# Interface mutations in an antibody Fv against a bacterial cold-shock domain protein

The target was a bacterial protein containing a cold-shock domain (CSD), a fold known for binding single-stranded nucleic acids. The site lay mainly on an aromatic-rich face of its β-strands and the adjoining loops.

Target sequence: MASGTVKWFNAEKGFGFISHQGNPDLFAHFSAIKSTGFKKLNEGDEVDFDVQQGQNGKGPQATNIVVTKAAPEGSYNSRPQRSNSW

Starting Fv: VH: EVQLVQSGAEVKKPGESLKISCKGSGYTSLMYIIGWVRQMPGKGLEWMGDILFYALVTTYSEKFKVQVTISADKSISTAYLQWSSLKASDTAMYYCARLYVDTSPENGMYFDYWGQGTLVTVSS VL: DIVMTQTPLSLSVTPGQPASISCRSSQSLLDKKGNNILHWYLQKPGQSPQLLIYKASNRFSGVPDRFSGSGSGTDFTLKISRVEAEDVGVYYCSQTLTNPITFGQGTKVEIK

Co-folded model of the target and the binder:
Amino acid sequence: MASGTVKWFNAEKGFGFISHQGNPDLFAHFSAIKSTGFKKLNEGDEVDFDVQQGQNGKGPQATNIVVTKAAPEGSYNSRPQRSNSW
Amino acid sequence: EVQLVQSGAEVKKPGESLKISCKGSGYTSLMYIIGWVRQMPGKGLEWMGDILFYALVTTYSEKFKVQVTISADKSISTAYLQWSSLKASDTAMYYCARLYVDTSPENGMYFDYWGQGTLVTVSS
Amino acid sequence: DIVMTQTPLSLSVTPGQPASISCRSSQSLLDKKGNNILHWYLQKPGQSPQLLIYKASNRFSGVPDRFSGSGSGTDFTLKISRVEAEDVGVYYCSQTLTNPITFGQGTKVEIK
């Protein structure tokens, strides 16, 4: 199990990346979030996760993602300007 | 060496259905997004929508949302654009293109590789 | 929707001379990290579009250094320092900051 910080998350596409200090950034899809509520991440959220190594030339991804510390309210960096919900 | 190869030109009549394809190769990212772009004769480029292959999540332009269906078959790395009932106004060139997503601090999405285009002609 | 407006819509250039194309957006294209989410494409006659410049100023792989992009916020410029015959075609700006993804109406560049 590893820890990191959400680098960015695109709610419209349902994916983003997690910074894992000293390691390549990890792909994070909303389906990998272990939450009983709405499945999204925000830039700056601190998270715990498992690292699943890529196969067939694909890069590594985060699984079993749990938000351990939410980003401070008002630190939201993604604009909710997209006209579509995905 | 990303390559996008589209299905061949189509000549159809109004009311007929059509499904055109875009087969990709050479990509290694979990972030495989294919967009569809329309170019009407003598006109510019219009984004129709795109599909994220990882979870088959589609996004549509509101203009095209009820007119076409975007889908994909992950097992053969192929995206599709489909009409249930063509109209003469659907006559256009249709491009597929990969929508690249950068993981670095230089966030952004842009169409870095394009298919050769599929000309669709709909006439009575 | 973010409207992308290009000027001029047509440009006739003597070979070897510079060319400049303007793209103005109806809203700022800056993201929170200071990146301009504006891209330039070239569609040569009878060909698919090809990427020239991404994020306002970054040349895509294989694009000659005579192409450069500049600008910020709502005003962007594509410059060709010395136009060559192979540069003819229609140039489009596009934004991907917000959906729907939108394109400018295009600028046709011809050799006179």

The aromatic face comprised W8, F15, F17, F27 and H29, with K7, N10, E12, K13, D25, F30, E43, K58 and Q61 among the surrounding residues. Target residues carry no prefix, whereas H: and L: mark the binder's heavy and light chains, each numbered sequentially rather than by an antibody scheme. All structures and effects on binding were predicted by computation, and none was measured in a laboratory. Each trial was built on and compared with the baseline, the best design up to that point.

## Trial 1. H:Y54->S + L:N99->M

H:Y54 in CDR-H2 became serine and L:N99 in CDR-L3 became methionine. The starting Fv could not be placed reliably on the target, so their original contacts were unknown. Predicted binding went down, and the pair was dropped. The variant also lacked a dependable pose, leaving the loss unexplained.

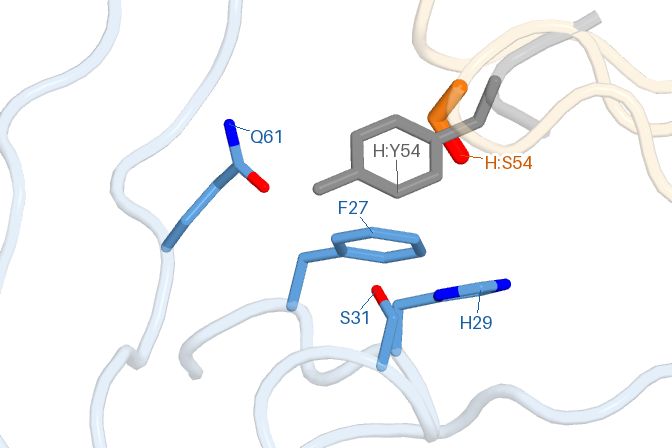
H:Y54->S beside target F27, H29, S31 and Q61, with the old side chain gray, the new one orange and the target's residues blue. The close-ups each come from a single predicted structure, whose polar contacts are dashed; the text follows the consensus of the predictions, so the two can differ.

## Trial 2. H:L30->P

H:L30 in CDR-H1, which had no assignable contacts, was replaced by proline, a residue that restricts the backbone. The computed binding call was no change. The placement of the Fv remained uncertain, and leucine was retained.

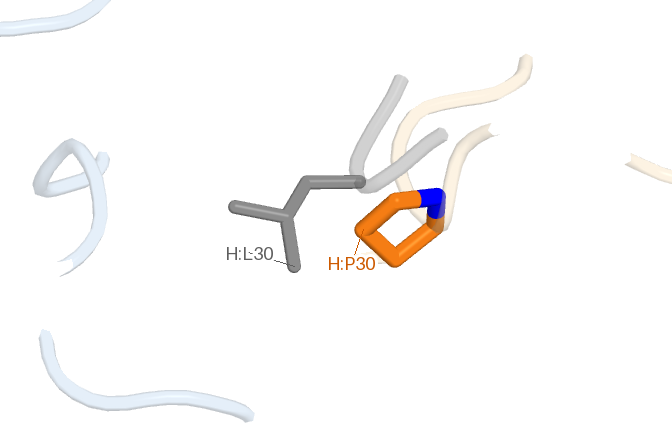
H:L30->P, with the old binder laid onto the new pose and no target residue near enough to draw.

## Trial 3. H:T103->K

A long, positively charged lysine replaced H:T103 in CDR-H3, whose partners were likewise undefined. In silico, the mutation was not expected to alter affinity. No trustworthy complex emerged, and the starting design remained the baseline.

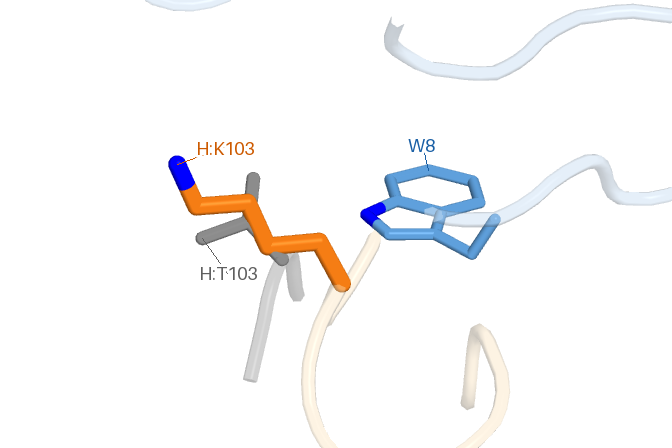
H:T103->K near target W8, with the old binder laid onto the new pose.

## Trial 4. H:L30->P + H:Y54->D

The CDR-H1 proline was combined with aspartate in place of H:Y54, again without known contacts for either original residue. The modelled interface was about as good as that of the baseline. With neither complex well defined, the tie said little about what these positions preferred, and the pair was set aside.

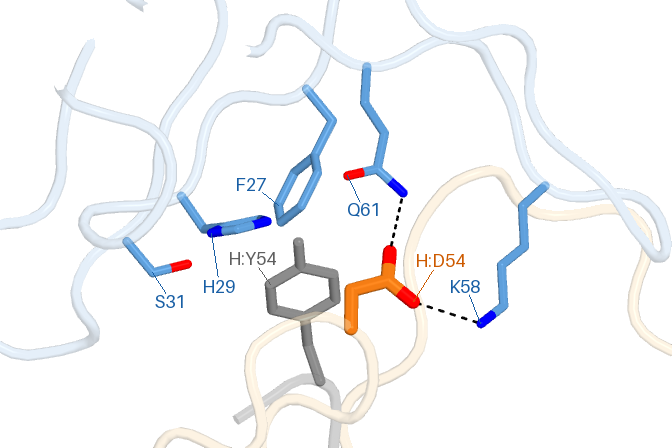
H:Y54->D beside target F27, H29, S31, K58 and Q61.

## Trial 5. L:N99->D

L:N99, still without an identifiable partner, was exchanged for aspartate, adding a negative charge at nearly the same size. The change seemed to do nothing for predicted binding. The pose stayed unresolved, and asparagine was kept.

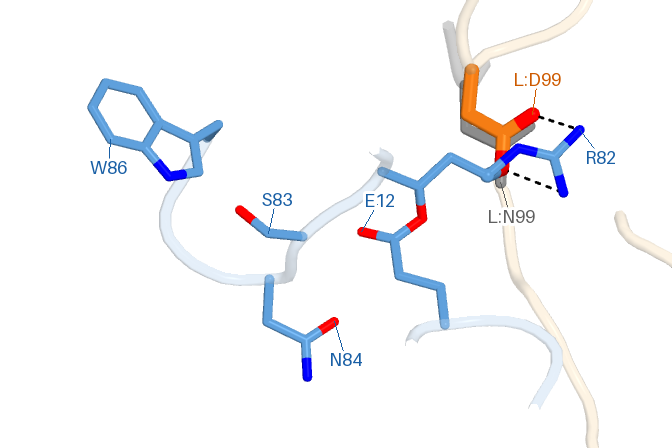
L:N99->D with target E12, R82, S83, N84 and W86.

## Trial 6. H:S104->D + H:P105->V

Adjacent CDR-H3 residues, neither with established contacts, became aspartate and valine. Predicted binding went up, and this variant became the baseline.

The Fv now adopted an interpretable pose. H:D104 lay against K7 and formed a salt bridge with it, although it also sat near the like-charged D25. H:V105 only grazed W8. The charge pair may have anchored the loop, and removing proline may have let its backbone fit the target, but the mutations were not tested separately.

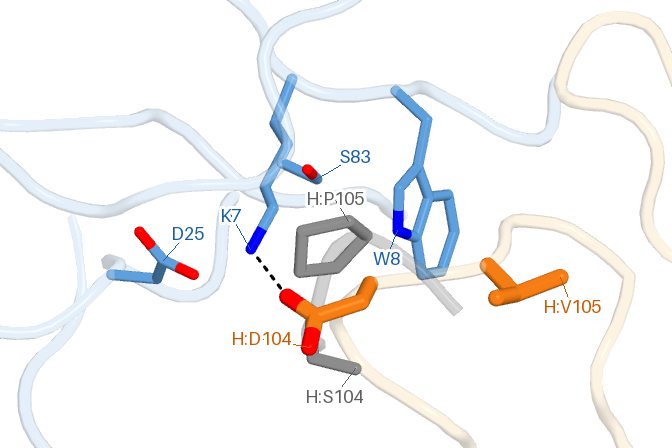
H:S104->D + H:P105->V with target K7, W8, D25 and S83.

## Trial 7. H:L99->F

H:L99 in CDR-H3, which made marginal contact with K13, was enlarged to phenylalanine. The binding call from the model was no change, so leucine stayed. The ring also just brushed K13, suggesting that extra bulk here found little to engage. H:M109 gained packing against W8 and F15 without evident net benefit.

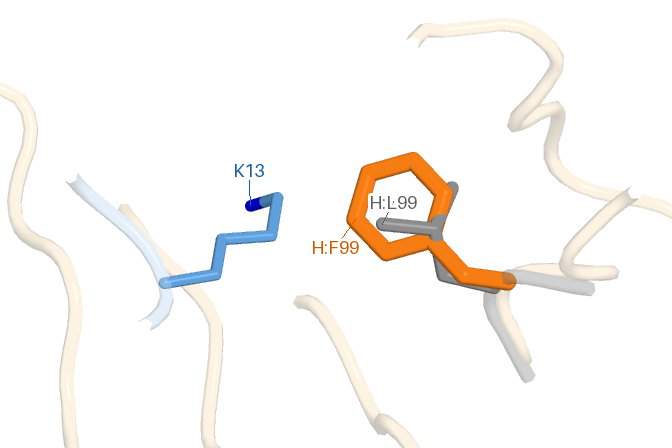
H:L99->F near target K13.

## Trial 8. H:T103->S + H:E106->I

Both mutations fell in CDR-H3. H:T103 made a backbone hydrogen bond to W8 and rested on F17, while H:E106 lay against W8 and N10. In silico, the pair was expected to lower affinity, and it was not carried forward.

H:S103 preserved the threonine's contacts and added packing and a hydrogen bond to D25, and L:K32 settled against N77. H:I106 held on to W8 but lost N10. That loss was a plausible cause, though this trial alone could not apportion the effect.

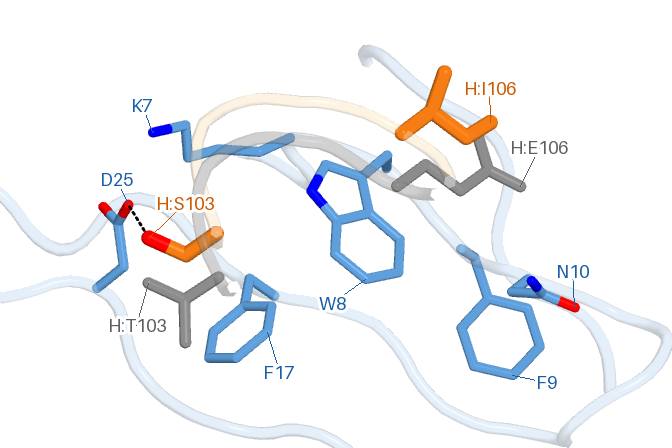
H:T103->S + H:E106->I with target K7, W8, F9, N10, F17 and D25.

## Trial 9. H:E106->I

H:E106, in contact with W8 and N10, was next changed to isoleucine on its own. The modelled interface came out worse than that of the baseline, and glutamate was retained.

Isoleucine again reached W8 but not N10, and a new backbone hydrogen bond from H:T103 to K7 did not compensate. This mutation was therefore sufficient for a predicted loss. Glutamate's longer chain and polar tip probably suited a spot between an aromatic ring and an amide better than a branched hydrocarbon did.

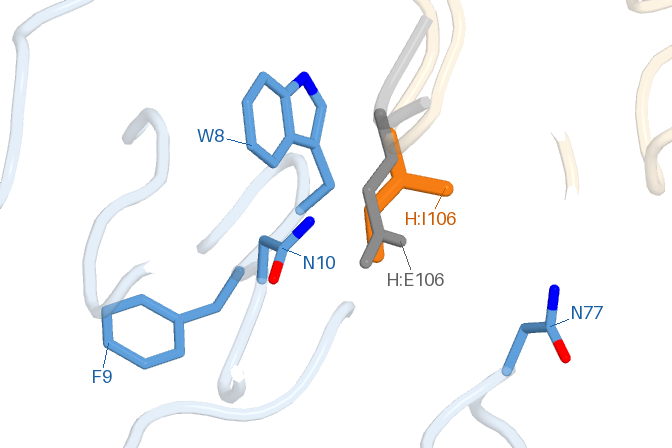
H:E106->I with target W8, F9, N10 and N77.

## Trial 10. L:K32->Y

Tyrosine replaced L:K32 in CDR-L1, which only skimmed S75, Y76 and N77. The change appeared to make no difference to predicted binding and was not adopted. L:Y32 hydrogen-bonded to E43 and packed against E43 and N77, while H:V57 picked up W86. The contacts did not explain why these additions brought no gain.

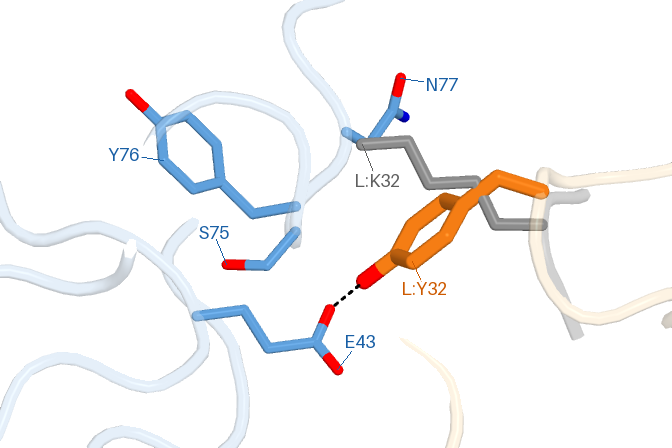
L:K32->Y with target E43, S75, Y76 and N77.

## Trial 11. H:A55->G

H:A55 in CDR-H2, which sat against H29, lost its methyl group. Predicted binding rose, and glycine joined the baseline.

H:G55 itself hardly met H29, but its neighbour H:Y54 gained a backbone hydrogen bond to that histidine. L:K32 also came to rest on N77. Removing the side chain probably gave CDR-H2 the room or flexibility to fit more closely at H29.

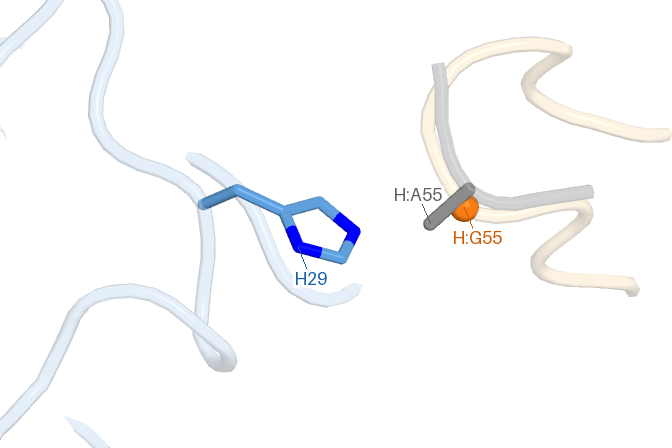
H:A55->G beside target H29.

## Trial 12. H:T28->E + H:Y54->M

H:T28 in CDR-H1 became glutamate and H:Y54 became methionine. The threonine had lightly touched G57 and K58, whereas the tyrosine packed against F27, H29 and Q61 and hydrogen-bonded to Q61, with a backbone hydrogen bond to H29. The computed call was a loss of binding strength, and the baseline stood.

H:M54 kept the interactions with F27 and H29 but lost Q61. H:E28 formed no salt bridge with K58, remaining at its fringe, and H:L30 lost its packing on that lysine. The missing tyrosine ring and hydroxyl offered a likely explanation, although the glutamate may have contributed.

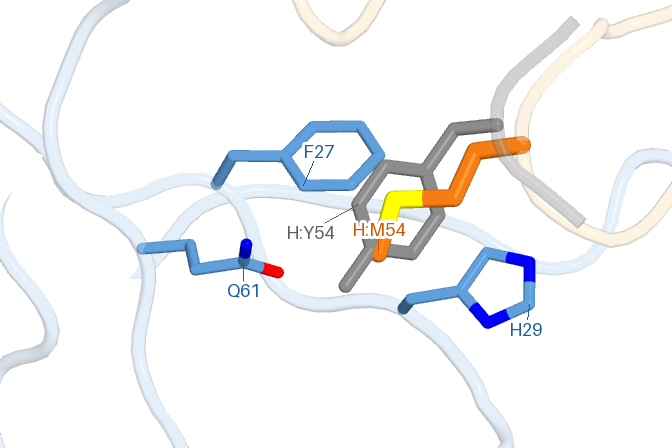
H:Y54->M with target F27, H29 and Q61.

## Trial 13. H:G55->K

Lysine was introduced at H:G55, which had only slight contact with H29. In silico, this was expected to reduce affinity, so glycine remained.

H:K55 pressed against H29, while the H:Y54 backbone hydrogen bond to H29 and the packing of H:V57 on K13 disappeared. Alanine and lysine thus both touched H29 more than glycine did, yet both ranked below it. A side chain here seemed to disturb the fit of the surrounding loop.

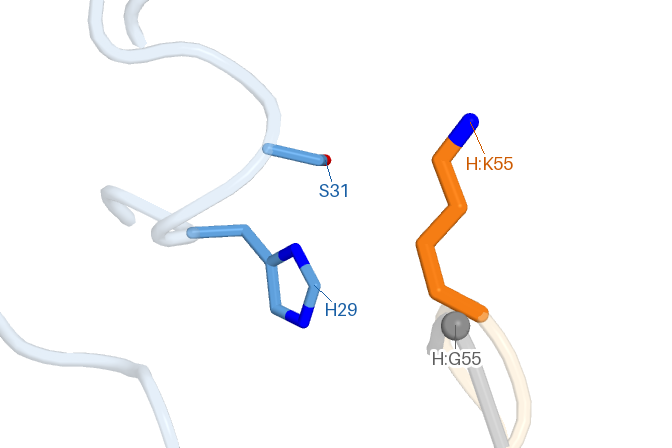
H:G55->K beside target H29 and S31.

## Trial 14. L:K32->S

L:K32, now lying against N77, was shortened to serine. The predicted interface was roughly equal to that of the baseline, and lysine was kept. Serine scarcely reached N77. Together with the tyrosine variant, this suggested that little depended on the side chain at this position.

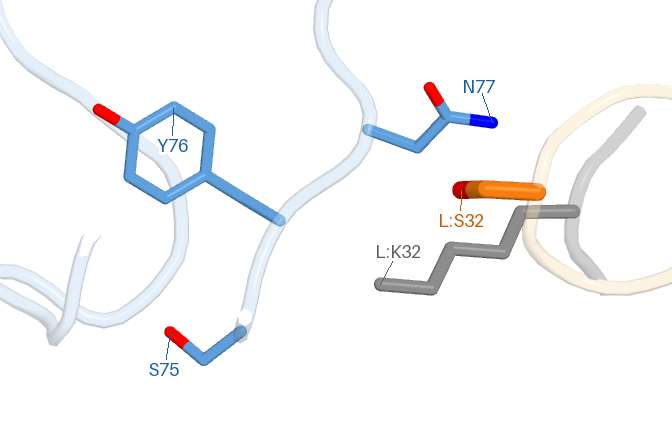
L:K32->S with target S75, Y76 and N77.

## Trial 15. H:V57->N

H:V57 in CDR-H2, which packed against K13 and F30, was replaced by the polar asparagine. The change seemed to help predicted binding and was carried into the baseline.

H:N57 stayed against F30 and hydrogen-bonded to H29 and the K13 backbone. H:N107 gained a hydrogen bond to N10, while the H:Y54 backbone bond to H29 was lost and so was evidently dispensable. An amide can both donate and accept hydrogen bonds, which probably let it satisfy polar groups that valine could not.

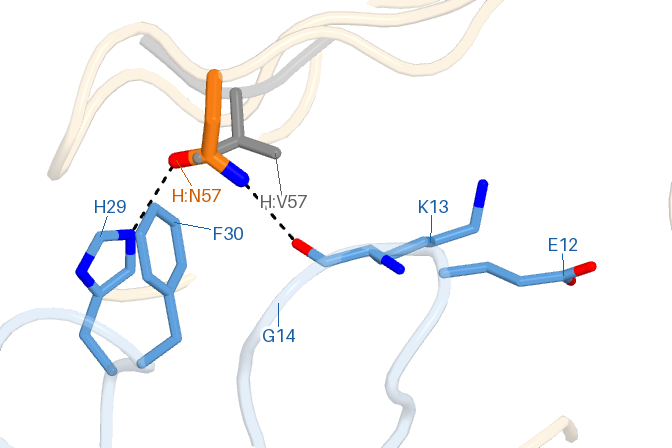
H:V57->N with target E12, K13, G14, H29 and F30.

## Trial 16. H:D50->G

H:D50 in CDR-H2, which formed a salt bridge with K13, was reduced to glycine. Predicted binding fell, and aspartate was retained.

H:G50 had no consistent contact with the target. The hydrogen bond from H:T59 to the E12 backbone and the packing of L:N99 on E12 also vanished. New hydrogen bonds from H:E106 to N10 and from H:N107 to K13, with H:T59 packing on W86, did not make up the difference. The salt bridge probably helped hold the loop bearing E12 and K13 against the Fv.

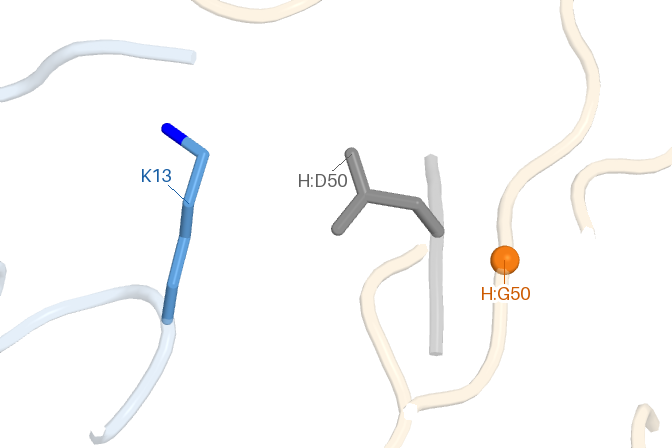
H:D50->G beside target K13.

## Final design and the target's preferences

The best design overall came from trial 15 and carried H:A55->G + H:V57->N + H:S104->D + H:P105->V. It ranked far above the starting Fv in the predictions, and its interface was modelled with moderate confidence.

Final Fv: VH: EVQLVQSGAEVKKPGESLKISCKGSGYTSLMYIIGWVRQMPGKGLEWMGDILFYGLNTTYSEKFKVQVTISADKSISTAYLQWSSLKASDTAMYYCARLYVDTDVENGMYFDYWGQGTLVTVSS VL: DIVMTQTPLSLSVTPGQPASISCRSSQSLLDKKGNNILHWYLQKPGQSPQLLIYKASNRFSGVPDRFSGSGSGTDFTLKISRVEAEDVGVYYCSQTLTNPITFGQGTKVEIK

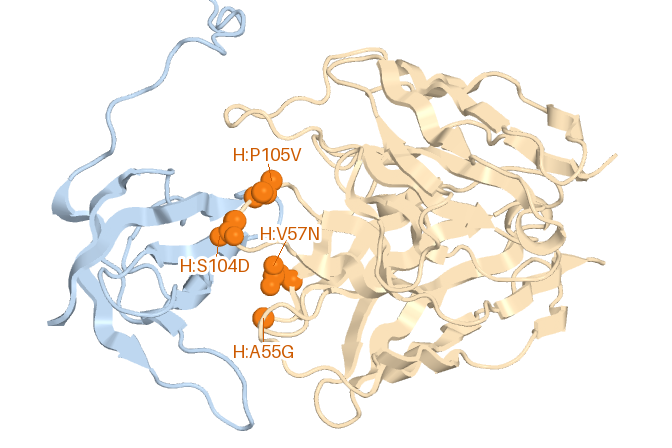
The whole final complex, with the target pale blue, the binder pale orange and side chains that differ from the start shown as orange spheres.

The predictions favored a heavy chain that covered the aromatic face with largely nonpolar side chains. H:L30, H:M31 and H:Y54 met F27, H:M31 and H:T103 met F17, and H:I33, H:L52, H:V101 and H:M109 gathered on F15, with H:V101 also reaching W8. Several of these were never varied, so their roles rested on the modelled pose alone. In the light chain, L:N99 hydrogen-bonded to E12, and L:K32 and L:K33 formed salt bridges with E43, although L:K32 had tolerated tyrosine and serine in earlier baselines.

Around that core, the predictions favored specific polar partners: aspartate at H:50 for K13, asparagine at H:57 for H29 and the K13 backbone, and glutamate at H:106 for W8 and N10. They also favored glycine at H:55 and, as a pair, aspartate at H:104 facing K7 with valine at H:105. Tyrosine at H:54 appeared worth keeping for Q61, though it was only ever replaced alongside another mutation. The changes to avoid, as modelled, were removing the acid at H:50, crowding H29 with a side chain at H:55, and trading the polar reach of H:E106 for a branched hydrophobic residue.